A binder for this site on a DUF7673 family protein from Comamonadaceae has to satisfy several kinds of chemistry at once. Greasy methionine, isoleucine and phenylalanine side chains lie among charged residues and loops with polar backbones. Covering the greasy surface displaces water favorably, but any polar group covered along with it needs a new partner.

The target sequence is: MRPWHPTAEQLDALAKLWQLGQGDSSGEKAAAKLLLGLYNGRRFPFDLTDLRLLDEANLARALLVLEMDARPRQEVHELLGMIFQHPRGHFGDEFEWRAYELRLKGRTKKAFLPERARLCPVERV

The starting design, a 66-residue helical minibinder, is: SKEKVLKEIIKVFGKYNSKTKKNLEEIFSKSKDAEEAVEKVIKIFTERFGKADFAELFYEILKKYQ

Here is the predicted structure of the unmutated complex.
Amino acid sequence: MRPWHPTAEQLDALAKLWQLGQGDSSGEKAAAKLLLGLYNGRRFPFDLTDLRLLDEANLARALLVLEMDARPRQEVHELLGMIFQHPRGHFGDEFEWRAYELRLKGRTKKAFLPERARLCPVERV
Amino acid sequence: SKEKVLKEIIKVFGKYNSKTKKNLEEIFSKSKDAEEAVEKVIKIFTERFGKADFAELFYEILKKYQ
């Protein structure tokens, strides 16, 4: 039986992993790369061994998000848009900027990225 | 109870945006019960995002905590 919608716990896990993924440590970059893999796995393939870089709490969140996104009705960038109330509806530009910052192979060129000032700020919890 | 339903909705959609938390609190305080409040929230989210996919989650919270 597949879920009809994400659970509140799964959405909270997604939000926390996005916030974590804005940092520069190896574990923080692992969270960002996991979400980029869910956003676009062809452009941003995720190395499963990077899960080993997450502490226990964030590994549990990663497993919740993987379960949530296994049979999605909405994409992770759309769900984040609702959670963080993105003025333009979804986090697509935020994901593309993060891929560029991390220098991932599938990233788009900087010339095609919107200005950073147009990105949705994320309040800390 | 109305308070418990509000608390659970805030955990998902209110704690990451202080303006949204305040708006949710206002909607609940002006509504006669949790059911009326939840219907208003669903309408606002649908108008803003063009999708009602989260209506099922809101109704589950209502049913569980009302």
């Amino acid at each position: 039986m597949r879920p009809w919608h994400p659970t509140a716990e799964q959405l909270d896990a997604l939000a926390k992993l996005w916030q974590l993924g804005q940092g520069d440590s190896s574990g923080e970059k692992a969270a960002a790369k996991l979400l980029l893999g869910l956003y676009n796995g062809r452009r941003f393939p995720f190395d499963l061994t990077d899960l080993r870089l997450l502490d226990e709490a964030n590994l549990a969140r990663a497993l919740l998000v993987l379960e949530m996104d296994a049979r999605p009705r909405q994409e992770v960038h759309e769900l984040l848009g609702m959670i963080f109330q993105h003025p333009r509806g979804h986090f697509g530009d935020e994901f593309e900027w993060r891929a560029y910052e991390l220098r991932l192979k599938g990233r788009t060129k900087k010339a095609f990225l919107p200005e950073r000032a147009r990105l949705c700020p994320v309040e800390r919890v | 109870s109305k308070e418990k339903v509000l608390k659970e909705i805030i955990k998902v959609f209110g704690k990451y945006n202080s303006k949204t938390k305040k708006n949710l609190e206002e909607i609940f305080s002006k509504s006669k019960d949790a059911e009326e409040a939840v219907e208003k929230v669903i309408k606002i989210f649908t108008e803003r995002f063009g999708k009602a996919d989260f209506a099922e989650l809101f109704y589950e919270i209502l049913k569980k905590y009302q």

All structures and binding changes here come from computation, with nothing measured at the bench. Each candidate carries mutations to the template, the best binder so far, and is compared with it.

At the outset, binder Val12 and Phe13 on helix 1 and Tyr16 in the following loop lie against the target's helices. Arg48 and Phe49 on binder helix 3 meet the region around target Gln85, while helix 4 reaches target His5 and Arg73.

The first candidate, T20A on helix 2, gives a predicted gain. Alanine packs against target Gln85 as threonine did, and binder Asn17 acquires a hydrogen bond to the backbone of target Phe84. The smaller side chain may let the neighboring loop settle closer. This becomes the template.

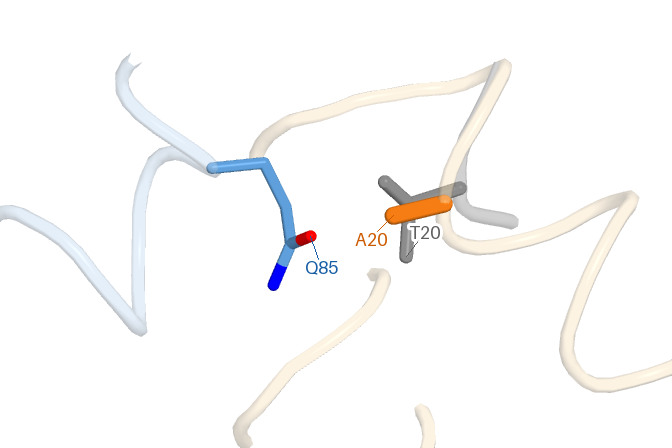
T20A beside target Gln85, with the old side chain gray, the new one orange and target residues blue. Only one of the repeated predictions is pictured each time, with dashes for its possible hydrogen bonds; the text follows the consensus of the predictions, so the two can differ.

With K15A, A20Y and L57A together, predicted binding is weaker. Binder position 15 loses its salt bridge to target Asp12, and Ala57 only grazes target His5, where leucine sat firmly. Tyr20 still meets target Gln85. Either truncation could be responsible, and the template stands.

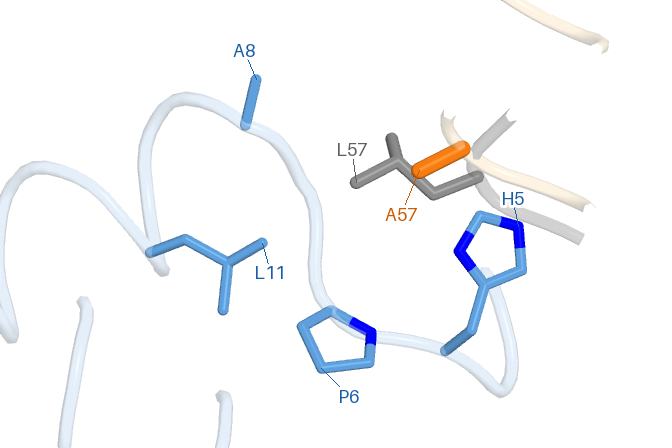
L57A with target His5, Pro6, Ala8 and Leu11.

R48M with L57I falls far behind in the prediction. Binder Arg48 hydrogen-bonds to the target's Gln85 side chain and the backbone of Gln85 and His86. Methionine has no donor group and hardly reaches Gln85. Since Ile57 keeps its contact with target His5, the lost hydrogen bonds are the likelier cause.

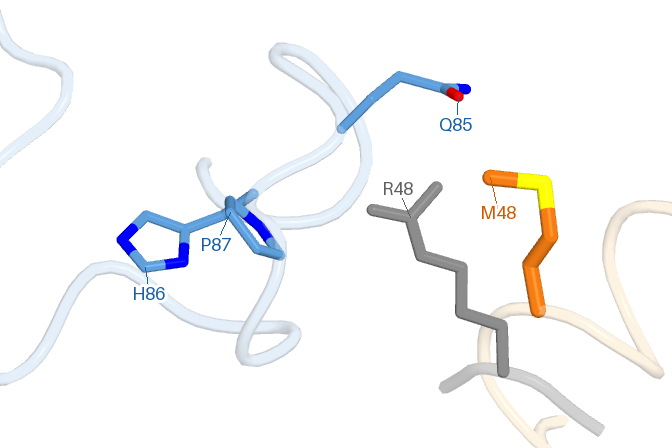
R48M with target Gln85, His86 and Pro87.

Combining F13S, Y16Q and E56G produces a large predicted loss, and the binder cannot be placed reliably. In the template, Phe13 covers target Met82 and Ile83, Tyr16 lies across Ala15, Ile83 and Phe84 while hydrogen-bonding to Asp12 and Lys16, and Glu56 pairs with target Arg73. Removing both rings and a charge plausibly strips away too much.

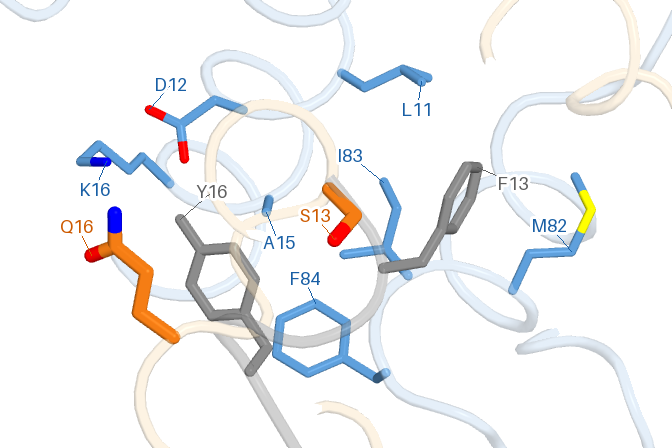
Y16Q and F13S, laid onto the template's pose, near target Asp12, Ala15, Met82, Ile83 and Phe84.

S18T leaves predicted binding essentially unchanged. Neither serine nor threonine keeps a steady contact with the target from this spot on helix 2, so the added methyl has little to act on. Ser18 stays.

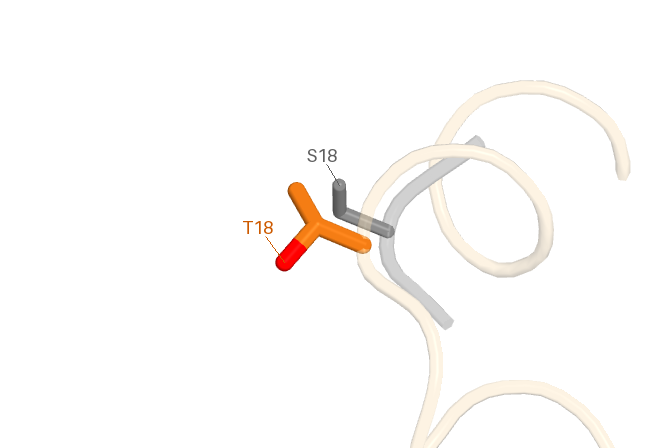
S18T, with no target residue near enough to draw.

The candidate bearing R48I, F49L and D53A underperforms badly in silico, with no dependable bound arrangement. It gives up binder Arg48's hydrogen bonds, the Phe49 ring resting on target Gly81, Met82, Gln85 and Gly89, and Asp53's salt bridge to target Arg73. Their separate costs cannot be read from this result.

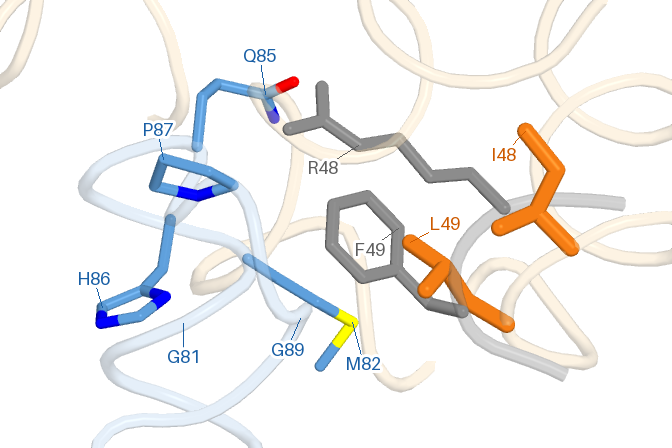
F49L and R48I, laid onto the template's pose, near target Met82, Gln85, His86 and Gly89.

K15E, F49L and L57I together are predicted to diminish binding sharply, again leaving the binder's position uncertain. Glutamate at 15 would put a negative charge near target Asp12, where lysine supplied a positive one. That repulsion may add to the effect of reshaping two packing residues.

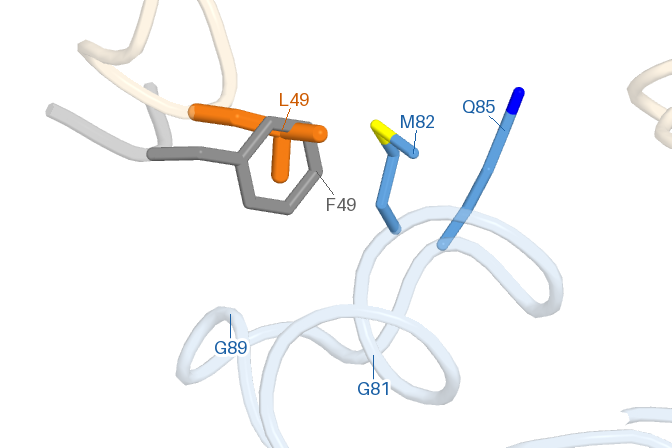
F49L with target Gly81, Met82, Gln85 and Gly89.

F49L on its own brings a predicted loss. Leucine holds on to target Met82 but lets go of Gly81, Gln85 and Gly89. Glycines leave the backbone accessible to a flat ring, and leucine apparently surrenders that surface while offering nothing in exchange. Its loss is milder than those of the two preceding candidates, so their other mutations probably matter too.

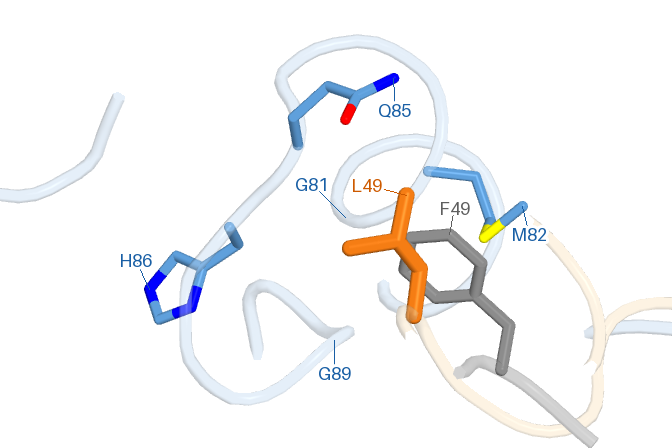
F49L with target Gly81, Met82, Gln85, His86 and Gly89.

For A20P with K51A, predicted binding is much weaker, and no trustworthy complex emerges. Binder Lys51, in the loop before helix 4, only brushes target Gln74 in this template, so its contacts explain little. Proline lacks a backbone NH and may distort helix 2 beside target Gln85.

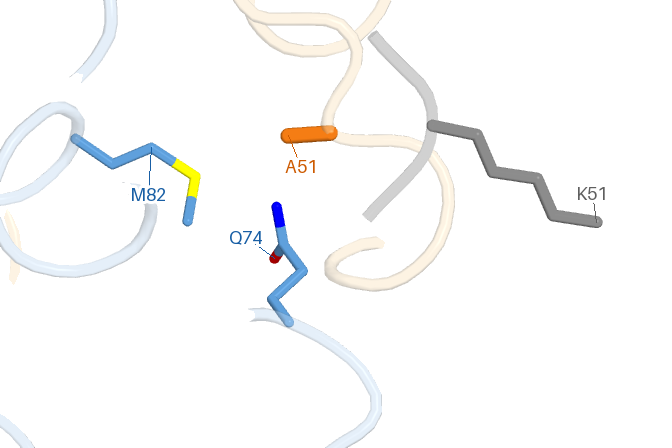
K51A, laid onto the template's pose, near target Gln74 and Met82.

F49L, D53N and L57F come out behind in the prediction. Binder Leu49 again touches only target Met82. Asn53 trades the salt bridge with target Arg73 for a hydrogen bond to its backbone, and Phe57 moves from target His5 to Ala8 and Leu11. The new contacts do not appear to repay the cost of F49L.

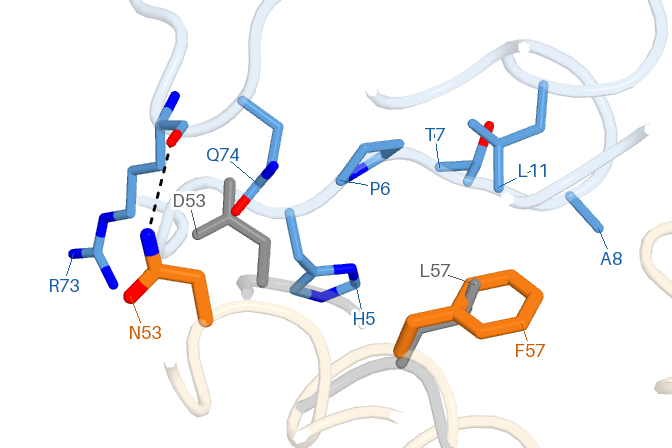
L57F and D53N with target His5, Ala8, Leu11 and Arg73.

A52P makes no real difference to the prediction. Neither residue engages the target steadily, and the start of a helix, here helix 4, generally accommodates proline. The template keeps Ala52.

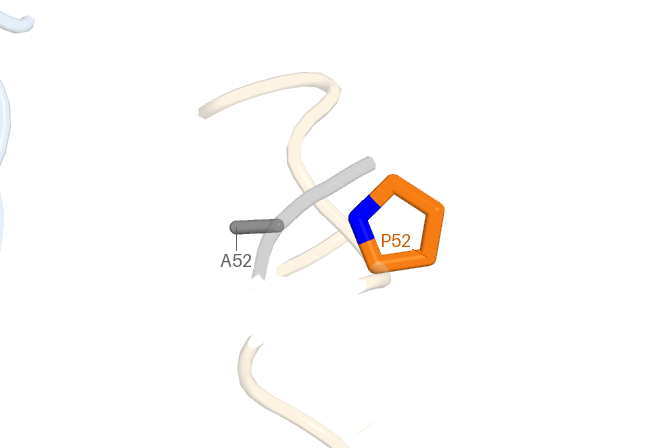
A52P, with the old binder laid onto the new pose and no target residue near enough to draw.

Pairing F13A with F49H leads to a steep predicted loss and no reliable placement. Both binder phenylalanines rest on target Met82. Shrinking one to a methyl and making the other smaller and polar probably leaves this greasy patch poorly covered, though neither change is isolated.

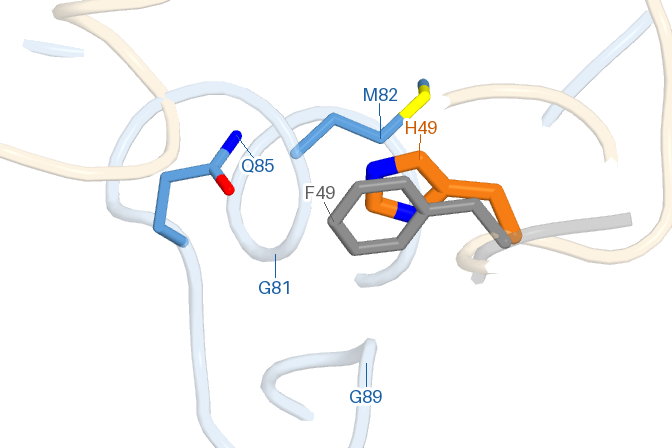
F49H, laid onto the template's pose, near target Gly81, Met82, Gln85 and Gly89.

A52K, F54P and E56D, all on helix 4, are together predicted to boost binding. Lys52 has no steady partner, Pro54 takes over the contact with target Met82, and Asp56 preserves the salt bridge to target Arg73. Binder residues 56 and 57 release target His5, while Lys15 and Tyr16 reach target Val125 and the Ser18 backbone hydrogen-bonds to target Glu123. These distant gains suggest a subtle reseating that cannot be credited to any one mutation. All three enter the template.

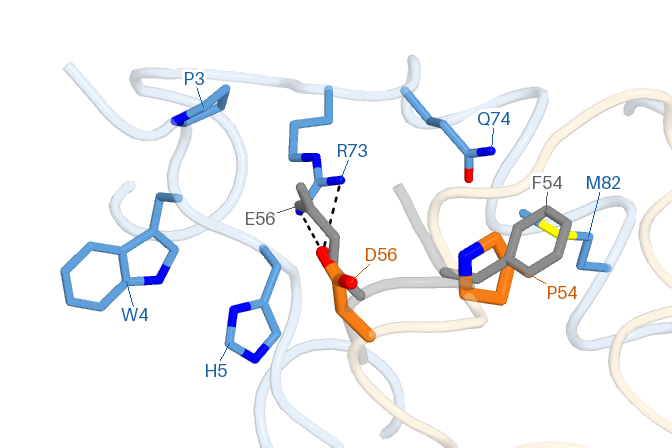
F54P and E56D with target His5, Arg73, Gln74 and Met82.

With F49V, predicted binding is far weaker and the binder has no well-defined position. The template's Phe49 spans target Met82 and Gly89. Valine is probably too short to bridge them, and its branching close to the backbone also suits a helix poorly.

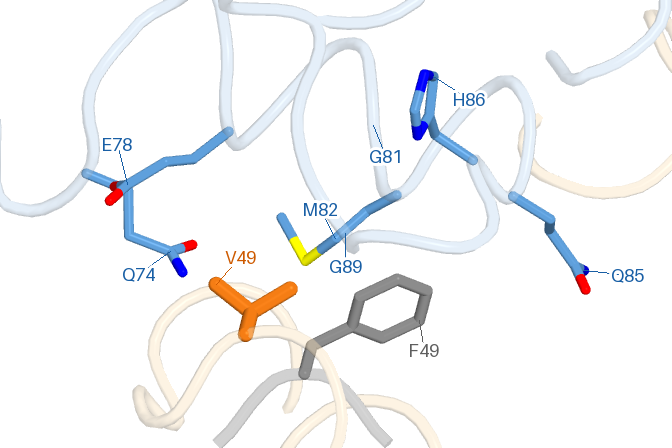
F49V with target Glu78, Met82, Gln85 and Gly89.

K51M underperforms in silico. In the present template, binder Lys51 leans on target Gln74 and forms a salt bridge with Glu78. Methionine turns to target Met82 instead. Some contacts appear elsewhere, including a hydrogen bond from the binder's Gly50 backbone to target Gln74, but those with target Val125 and Glu123 vanish. The charge pair seems worth more than the extra greasy contact.

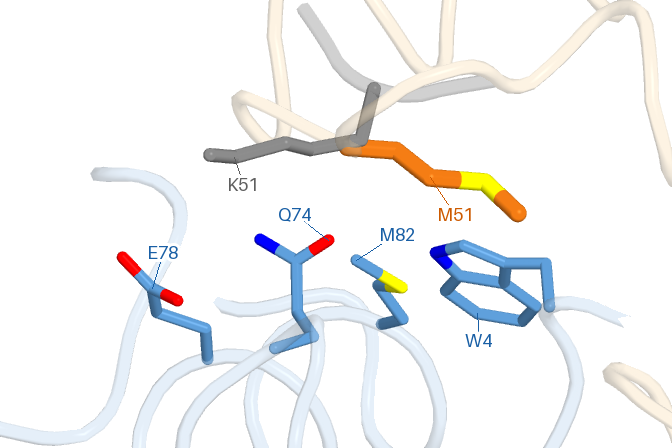
K51M with target Trp4, Gln74, Glu78 and Met82.

V12L with F49Q comes out ahead in the prediction. Binder Leu12 adds target Thr7 to the Ala8 and Leu11 that valine touched. Gln49 leaves target Met82, lies against Glu78 and Gly89, and hydrogen-bonds to Gln74 and the Gly89 backbone, which leucine and valine cannot do with their side chains. The whole binder shifts, gaining a hydrogen bond between its Phe13 backbone and target Gln85. It also loses contacts with target Gln19, Glu123 and Val125, and brings its Asp53 near the like-charged target Glu78. Neither mutation is tested alone, and both join the template.

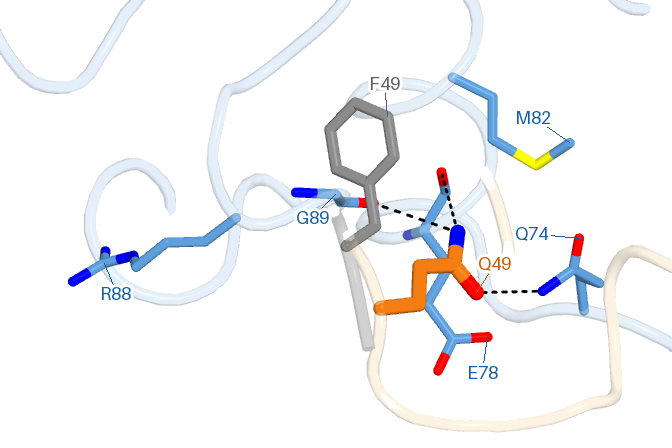
F49Q, with the old binder laid onto the new pose, near target Gln74, Glu78, Met82 and Gly89.

R48K results in a predicted loss. Lysine keeps the charge and a hydrogen bond to target Gln85, yet the binder's Phe13 backbone loses its bond to that residue and Gln49 comes off target Glu78. Arginine's longer, flat-ended side chain may hold this region in register, and it is retained.

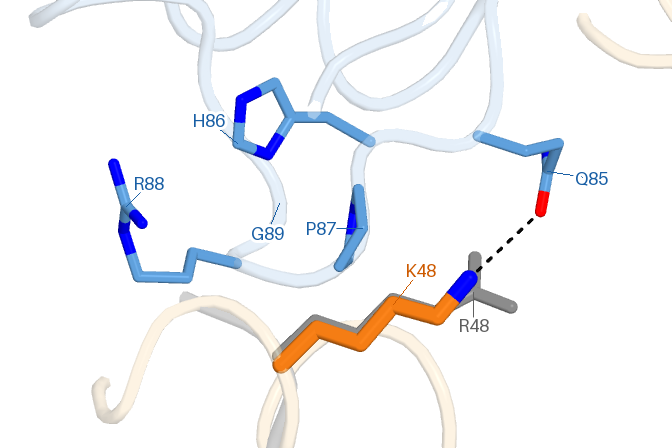
R48K with target Gln85, His86, Pro87, Arg88 and Gly89.

The best design overall carries V12L, T20A, F49Q, A52K, F54P and E56D. Its interface is modelled with confidence, and its predicted binding is much stronger than that of the starting design.

Its sequence is: SKEKVLKEIIKLFGKYNSKAKKNLEEIFSKSKDAEEAVEKVIKIFTERQGKKDPADLFYEILKKYQ

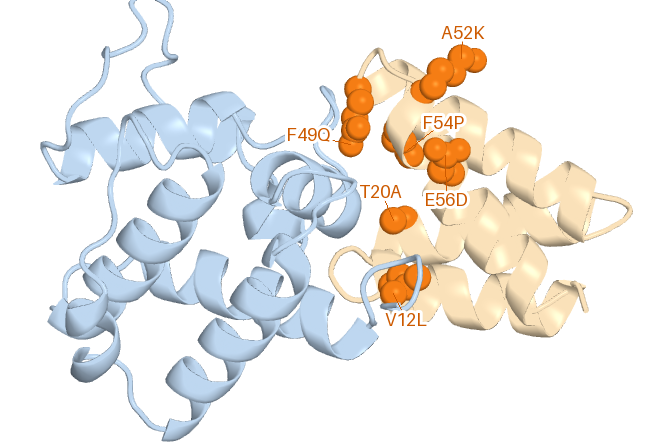
The final complex, with the target pale blue, the binder pale orange and side chains that differ from the start as orange spheres.

The predictions favor a binder that covers the target's greasy center and pairs up the polar groups around it. Binder Phe13 and Tyr16 supply rings for target Met82, Ile83 and Phe84, and Leu12 covers target Ala8 and Leu11, although their individual contributions are untested. Near target Gln85, arginine is preferred at binder position 48 and a small alanine at 20. Position 49 appears to need reach toward target Gly89, from either phenylalanine or, alongside Leu12, a hydrogen-bonding glutamine. Complementary charges line the rim, with binder Lys15, Lys51 and Asp56 facing target Asp12, Glu78 and Arg73, respectively. Positions 18 and 52 look tolerant.

The predictions argue against leucine or valine at 49, lysine at 48 and methionine at 51. On the weaker evidence of combined mutations, they also discourage shrinking the rings at 13 and 16, a nonpolar residue at 48, an acid at 15 and proline at 20.